# Tuning a nanobody against a Streptomyces peptidoglycan-binding domain

The nanobody covered a largely helical patch and its adjoining loops, a mix of hydrophobic, polar and charged residues. The target was a peptidoglycan-binding domain-containing protein from Streptomyces, possibly just one domain of it. All structures and binding effects described here were computed, not measured.

Target sequence: MNTGLGPAGSVDDAPVLARGDRGNNVLDLQRRLRTAGIGTAPLDGVYGQPTEAAVQNYQALRGIRTDPSGVYGPDTRAVLEAET

Starting nanobody: QVQLQESGGGVVGPGGSLRLACAFSGRTSSISAVAWFRQTPGEERDFVAAIFFNIGKTSYGDFVEGRFTITRDNAKNTVNLQMNFLKPEDTADYYCAALVREGEYIFEFYWGQGTQVTVSS

This is the structural model for those sequences.
């Protein structure tokens, strides 16, 4: 099935988030991390050092090696969204 | 430093049960979470289950299908994996791993040496 070029589906449209990002997408990530059990995730909408560490910890606990450590990429997003 | 020791592996028939234990020693108060992984030859380690110490939240890999239960025993410094209704596809080396806080934003992941589970048909 070919759908032509353009943004991929909702997962493909979702931004990669990393240190320095901020806003509602970061806040959503932080909420999901807490729901998944990462209790040190802040809820401030700022992808600072604490959020980077929380993503690293989540990746380690779930064995995710396909996104860079501390970077909320598509593979990390897929796993986290599936269980939150 | 944290050290992990798995135990409880063995050989069981299909439909059987085993209970794995992961015992911690060293700076155990710094452990924030424990997970179980499994590995078959030629494959990467698969996530089995995790428990987060701060809120007690548990999480399981899809293949578990309600058959395994991860629990923490604070008094014994162990995390256990109760495995029921075992299938031949559950045959693997099972590893526990601990996420340990080493500094304010510094975490390390420590592995045990593994325990073999064999489900013979």
């Amino acid at each position: 099935m070919n759908t032509g070029l353009g943004p991929a589906g909702s997962v493909d449209d979702a931004p990669v988030l990393a240190r320095g990002d901020r806003g509602n997408n970061v806040l959503d990530l932080q909420r999901r991390l807490r729901t998944a059990g990462i209790g040190t995730a802040p809820l401030d909408g700022v992808y600072g050092q604490p959020t980077e560490a929380a993503v690293q910890n989540y990746q380690a606990l779930r064995g995710i090696r396909t996104d860079p450590s501390g970077v909320y990429g598509p593979d990390t997003r897929a796993v986290l969204e599936a269980e939150t | 430093q944290v050290q992990l020791q798995e135990s409880g592996g063995g050989v069981v028939g299909p439909g059987g049960s085993l209970r794995l234990a992961c015992a911690f020693s060293g700076r155990t108060s710094s452990i924030s979470a424990v997970a179980w992984f499994r590995q078959t030859p030629g494959e990467e380690r698969d996530f089995v289950a995790a428990i987060f110490f701060n809120i007690g939240k548990t999480s399981y890999g899809d293949f578990v299908e309600g058959r395994f239960t991860i629990t923490r025993d604070n008094a014994k410094n162990t995390v256990n994996l109760q495995m029921n209704f075992l299938k031949p596809e559950d045959t693997a080396d099972y590893y526990c791993a601990a996420l340990v806080r080493e500094g304010e934003y510094i975490f390390e992941f420590y592995w045990g040496q593994g325990t073999q589970v064999t489900v013979s048909s």

Numbering is sequential along each chain and follows no antibody scheme. Every swap was made in the binder, on the best design so far, called the current lead.

## Round 1

The starting design received F52->W, F107->Y and F109->Y. F52 in CDR2 had rested against target A36, G37, I38 and L61, while in CDR3, F107 met target N57 and F109 met target A60 and L61. Predicted binding was greatly reduced. No reliable pose emerged, so the added bulk and polarity were only suspects, and no single swap could be blamed.

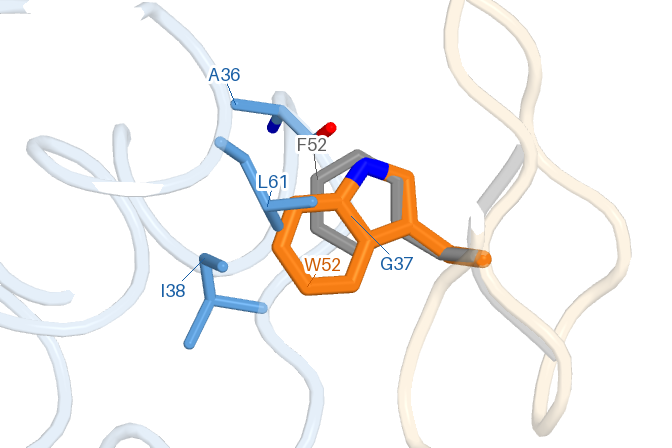
F52->W overlaid on the earlier pose, with the old side chain gray, the new one orange, and target A36, G37, I38 and L61 blue. The close-ups each come from a single predicted structure, whose polar contacts are dashed; some don't hold up in repeat predictions, and the text doesn't count them.

## Round 2

F107->I replaced the ring lying against target N57 with a branched aliphatic side chain. The variant was predicted to bind more weakly. Its placement was uncertain, but hydrophobicity alone appeared insufficient at this position.

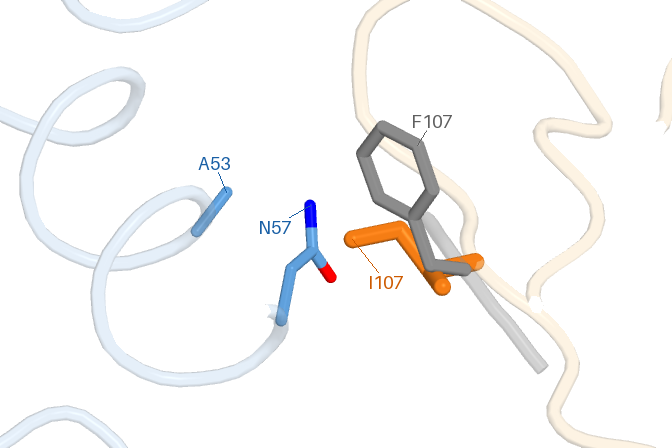
F107->I overlaid on the earlier pose, beside target A53 and N57.

## Round 3

Y105->K put a flexible, positive side chain where a CDR3 tyrosine had leaned on target P50. Predicted binding was sharply reduced. The complex could not be modelled with confidence. Aromatic rings often stack well on proline, so losing the ring was a plausible cause, as was adding the charge.

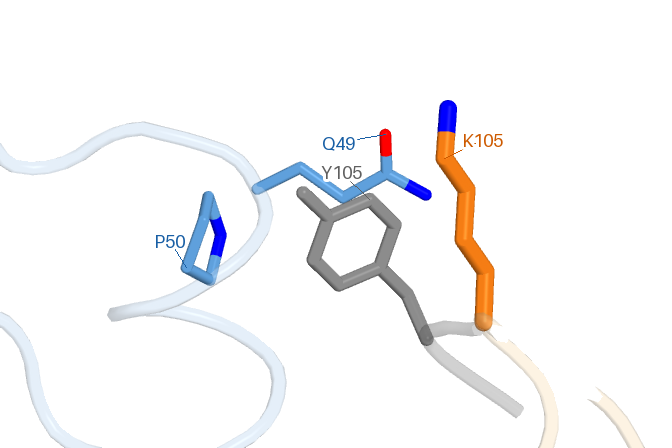
Y105->K overlaid on the earlier pose, near target Q49 and P50.

## Round 4

A33->T, S59->R and Y105->F came together. A33 in CDR1 had touched target L61, S59 in CDR2 had hydrogen-bonded to target E83, and Y105 had met target P50. The design was predicted to bind much worse. Arginine can pair with glutamate in principle, but there was no dependable pose to show such a pair or explain the loss.

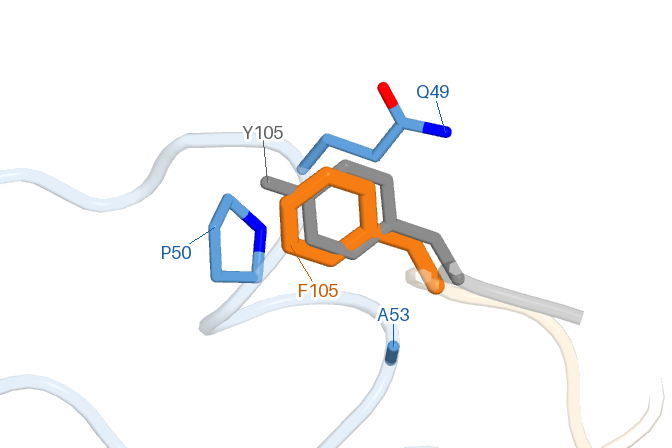
Y105->F overlaid on the earlier pose, with target Q49, P50 and A53.

## Round 5

N54->L made a CDR2 position hydrophobic where asparagine had only grazed target G37 and G39. Predicted binding was essentially unchanged, and the starting design remained the current lead.

L54 found no lasting partner. Binder F52 gained contact with target Y58 and binder Y105 with target T40, while binder I55, K57 and F107 came away from target G37, A36 and N57, respectively. These changes may have cancelled out.

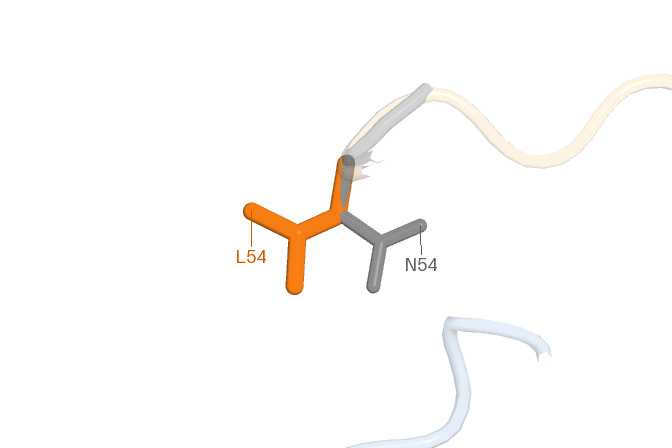
N54->L, with the old binder overlaid on the new pose and no target residue close enough to draw.

## Round 6

This round combined A33->I, S59->K and L99->Q. A33 and CDR3 residue L99 had both touched target L61, with L99 also reaching target N57, and S59 had bonded to target E83. The variant was predicted to bind far more weakly. No trustworthy pose was found. A polar glutamine may have suited the target's leucine poorly, though its effect was not isolated.

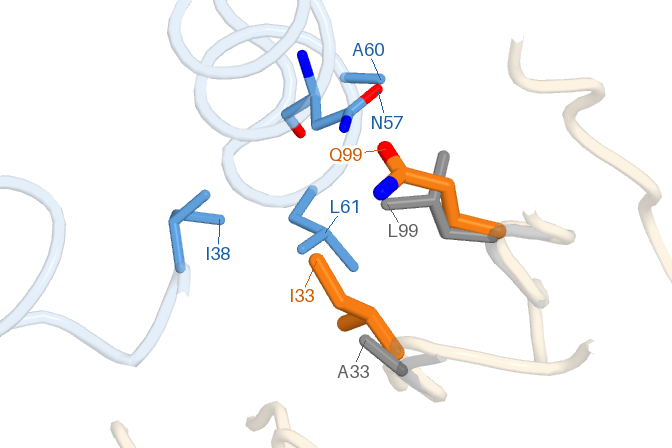
L99->Q and A33->I overlaid on the earlier pose, among target I38, N57, A60 and L61.

## Round 7

The swaps were A35->S, N54->D and F109->A. Binder A35 had brushed target L61, N54 had skimmed target G37 and G39, and F109 had covered target A60 and L61. Predicted binding was reduced. The geometry was unresolved, but removing the F109 ring could have left hydrophobic surface uncovered.

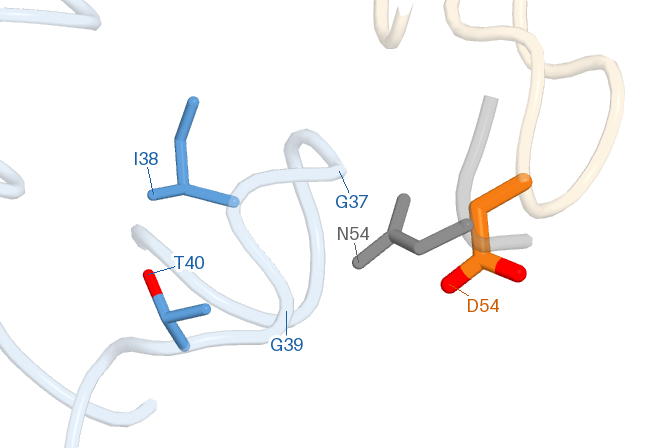
N54->D near target G37, I38, G39 and T40.

## Round 8

I106->E placed a negative charge at a CDR3 position that had no persistent contact with the target. The design was predicted to bind more tightly and became the current lead. E106 made no stable contact either, so contacts did not explain the gain. Glutamate may simply have suited a solvent-facing position better than isoleucine.

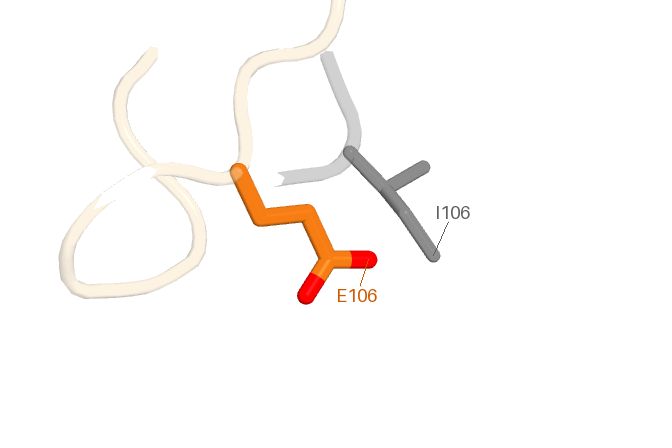
I106->E, with no target residue near enough to be shown.

## Round 9

The current lead, now carrying E106, received A33->L, F52->L and I55->S. A33 and F52 had shared target L61, F52 had also covered target A36, G37 and I38, and I55 in CDR2 had rested on target G37. Predicted binding was greatly reduced. Without a credible pose, the cost could not be divided among the swaps.

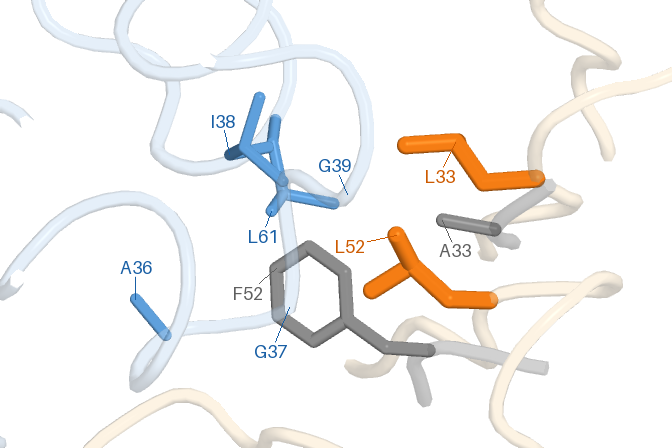
F52->L and A33->L beside target A36, G37, I38, G39 and L61.

## Round 10

A33->L was tried alone, enlarging the small side chain next to target L61. The variant was predicted to bind much worse. It could not be placed reliably. One reading was that leucine lacked room while the bulky binder F52 pressed on the same target residue.

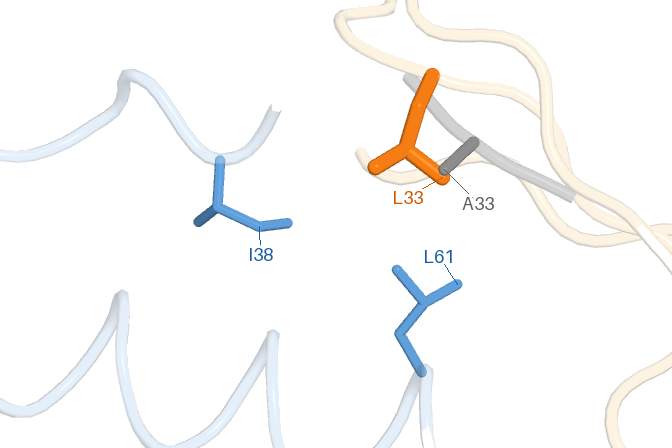
A33->L next to target I38 and L61.

## Round 11

A35->I, F52->M and K57->H were combined. Binder A35 had lightly touched target L61, and F52 had spanned target A36 to I38 and L61. K57 in CDR2 had lain on target A36 and hydrogen-bonded to the backbone of target E83. Predicted binding was strongly reduced. The pose was too uncertain to reveal which change mattered.

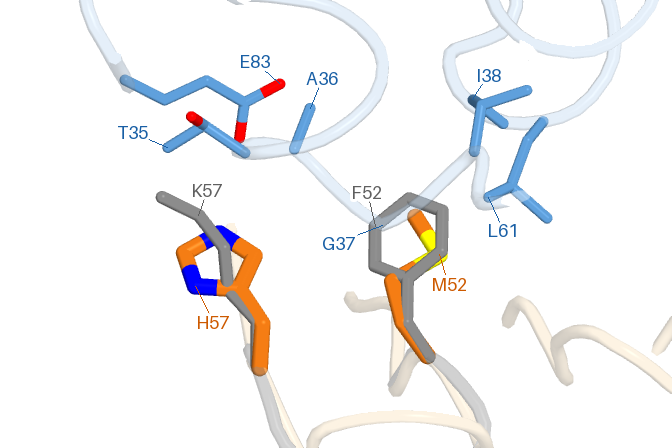
F52->M and K57->H overlaid on the earlier pose, with target A36, G37, I38, L61 and E83.

## Round 12

I55->S, on its own, shortened the side chain that sat against target G37 and made it polar. The design was predicted to bind far more weakly. S55 scarcely reached that glycine. Glycine leaves its backbone open to packing, and isoleucine probably covered it in a way serine could not.

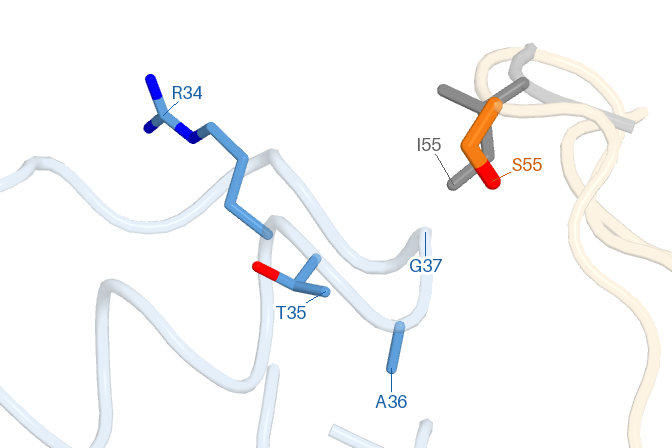
I55->S beside target R34, T35, A36 and G37.

## Round 13

This round made K57->H, E104->L and F107->Y. K57 had engaged target A36 and the backbone of target E83, E104 in CDR3 had no regular partner, and F107 had met target N57. The variant was predicted to bind much worse.

H57 still touched target A36 but lacked the hydrogen bond, L104 stayed unengaged, and Y107 reached target T40 as well as N57. The lost bond or an exposed leucine may have outweighed the wider contact.

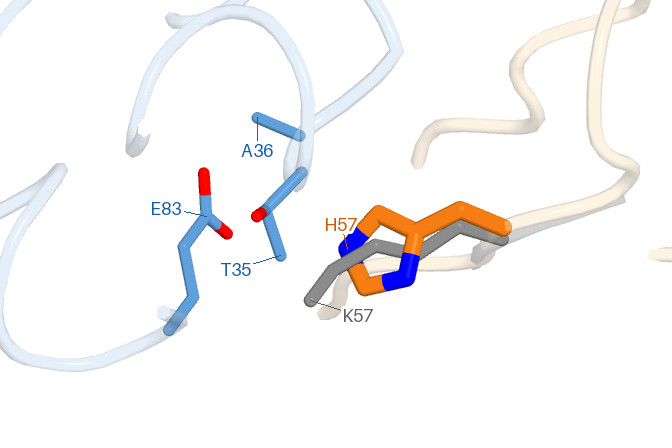
K57->H with target T35, A36 and E83.

## Round 14

I55->Y, E104->M and Y105->W were made together. I55 had contacted target G37 and Y105 target P50, while E104 had no settled contact. Predicted binding was greatly reduced.

W105 kept target P50 and added T40, and M104 remained free. Y55, however, left target G37 and only grazed target R34, and binder K57 lost its packing on target A36. Loosening of CDR2 was a likely contributor.

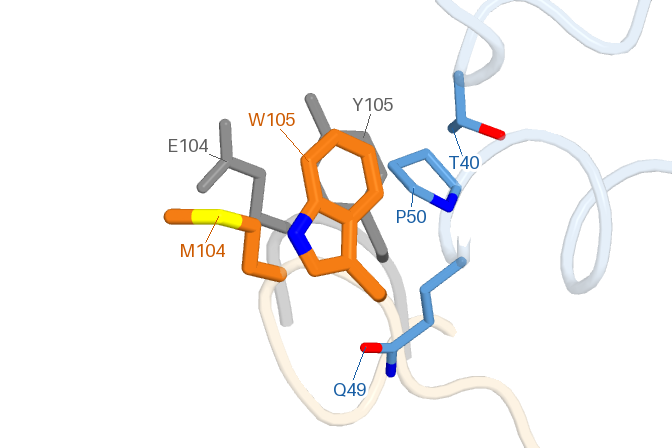
Y105->W and E104->M, with target T40, Q49 and P50.

## Round 15

F109->I removed the ring that lay across target A60 and L61. The design was predicted to bind much more weakly. I109 retained only target A60. Binder A33 also lost target L61, although framework residue F37 picked it up. The shorter, branched side chain seemed unable to fill the ring's space.

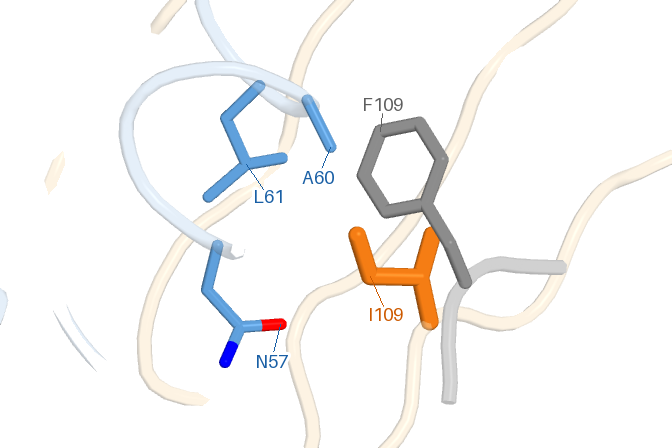
F109->I beside target N57, A60 and L61.

## Round 16

CDR3 received L99->V, Y105->F and F107->L. In the current lead, L99 and F107 had touched target N57, and Y105 had touched target P50. The variant was predicted to bind far worse.

The binder moved, bringing V99 to target I38 and L61, F105 to target T40, A41 and P42, and L107 to target I38, A54 and N57. Binder F37 and F52 also gained partners, but CDR2 lost packing on target G37 and A36. The new contacts apparently did not make up for those displaced.

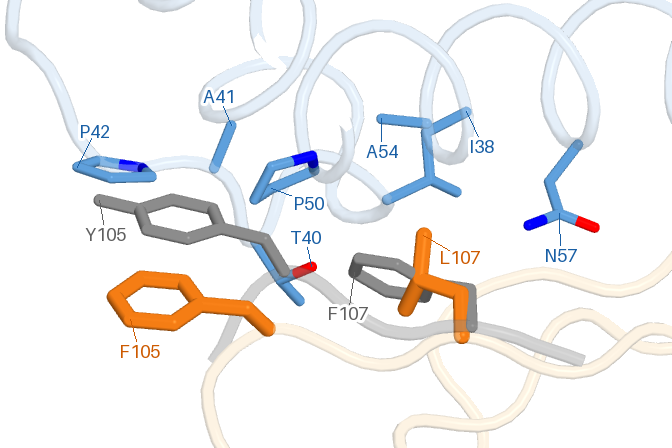
Y105->F and F107->L, with the old binder overlaid on the new pose, among target I38, T40, A41, P42, P50, A54 and N57.

## Round 17

A33->L, F52->L and N54->D were combined. A33 had touched target L61, F52 had covered target A36, G37, I38 and L61, and N54 had no consistent contact. Predicted binding was improved, and this design became the current lead.

In a shifted pose, L33 lay against target A60 and L61, L52 kept only target L61, and D54 remained unengaged. Binder S32 gained a hydrogen bond to target N57. In the framework, F37 moved from target G63 to R65, F47 took up target G63, and E44 lost its salt bridge to target R65. Binder F109 let go of target L61.

Shrinking residue 52 may have made room for the leucine that fared badly in round 10. Round 9 had the same pair of leucines, but it included I55->S, which was costly alone, and lacked N54->D, whose contribution was never isolated.

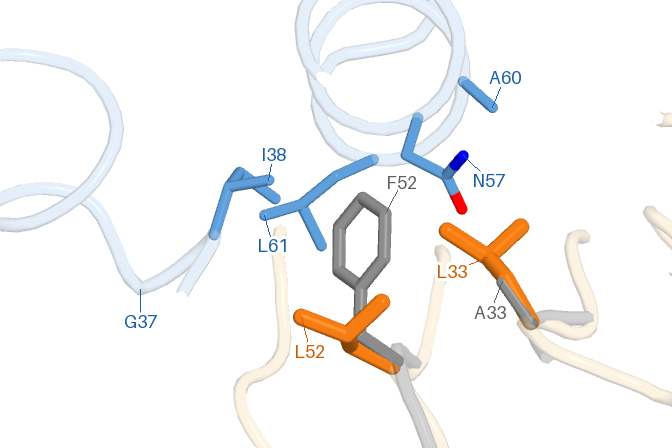
F52->L and A33->L, with the old binder overlaid on the new pose, near target G37, I38, N57, A60 and L61.

## Round 18

L33->A restored alanine where leucine had contacted target A60 and L61, leaving L52 and D54 in place. Predicted binding was sharply reduced.

A33 reached only target L61, and the binder shifted again. Binder S32, F37 and L52 lost target N57, R65 and L61, respectively. New contacts, including a salt bridge from binder D46 to target R65, did not compensate. This suggested that the two leucines worked as a pair.

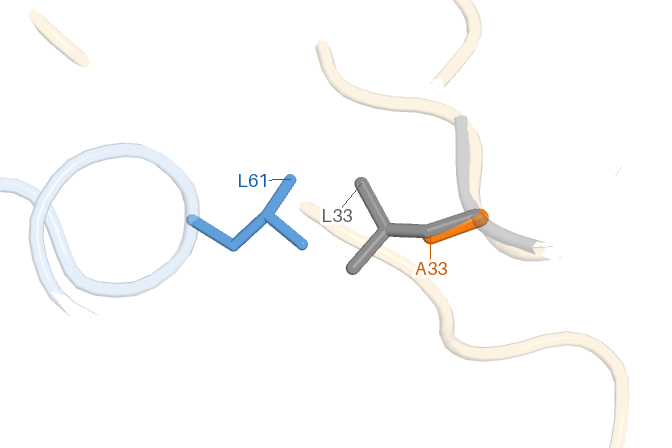
L33->A beside target L61, with the old binder overlaid on the new pose.

## Round 19

Y105->R exchanged the ring resting on target Q49 and P50 for a long, positive side chain. The design was predicted to bind far more weakly. No convincing pose was obtained. As with lysine, the missing ring, the added charge or both could have been responsible.

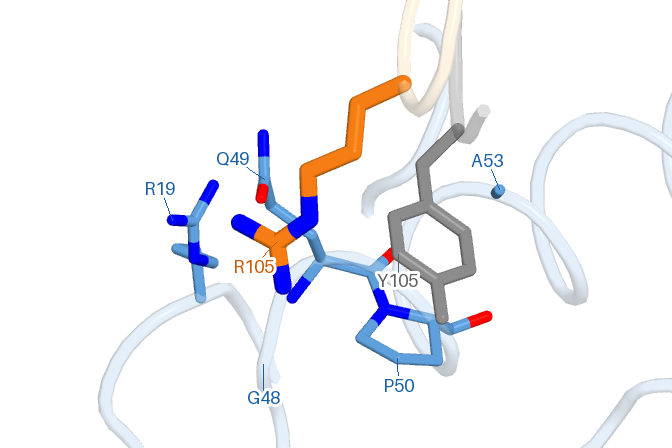
Y105->R overlaid on the earlier pose, near target R19, G48, Q49, P50 and A53.

## The best design and what the target wants

The round 17 design was the best overall, carrying A33->L, F52->L, N54->D and I106->E. It was predicted to bind far more tightly than the start, and its interface was modelled with moderate confidence.

Final sequence: QVQLQESGGGVVGPGGSLRLACAFSGRTSSISLVAWFRQTPGEERDFVAAILFDIGKTSYGDFVEGRFTITRDNAKNTVNLQMNFLKPEDTADYYCAALVREGEYEFEFYWGQGTQVTVSS

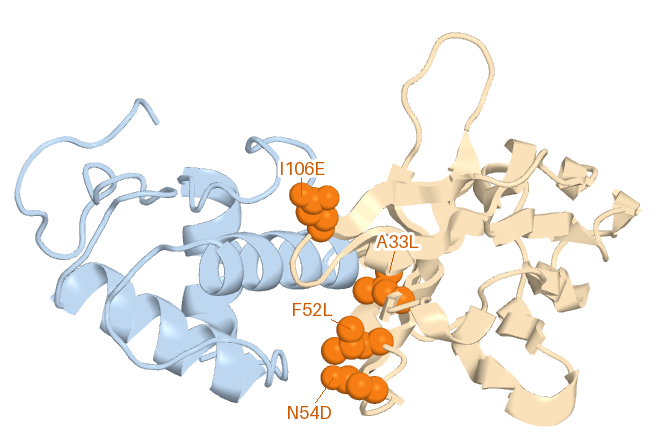
The final complex, with the target pale blue, the binder pale orange, and side chains that differ from the start as orange spheres.

The predictions favored closely fitted hydrophobic packing around target A60 and L61, supplied by binder L33, A50, L52 and F109. Sizes appeared to be coupled, since leucine at 33 helped only in the design that also had L52 and D54.

Around that core, they favored binder isoleucine at 55 against target G37, tyrosine at 105 against target Q49 and P50, and phenylalanine at 107 against target A53 and N57. Binder L99 also rested on target N57. Hydrogen bonds ran from binder S32 to target N57, from K57 to the backbone of target A36, and from S59 to target R62 and the L61 backbone, though none of these four binder residues was swapped alone. Away from direct contact, glutamate was preferred to isoleucine at 106.

The predictions argued against a positive side chain at binder position 105, isoleucine in place of the rings at 107 or 109, serine at 55, and resizing residue 33 without regard to residue 52.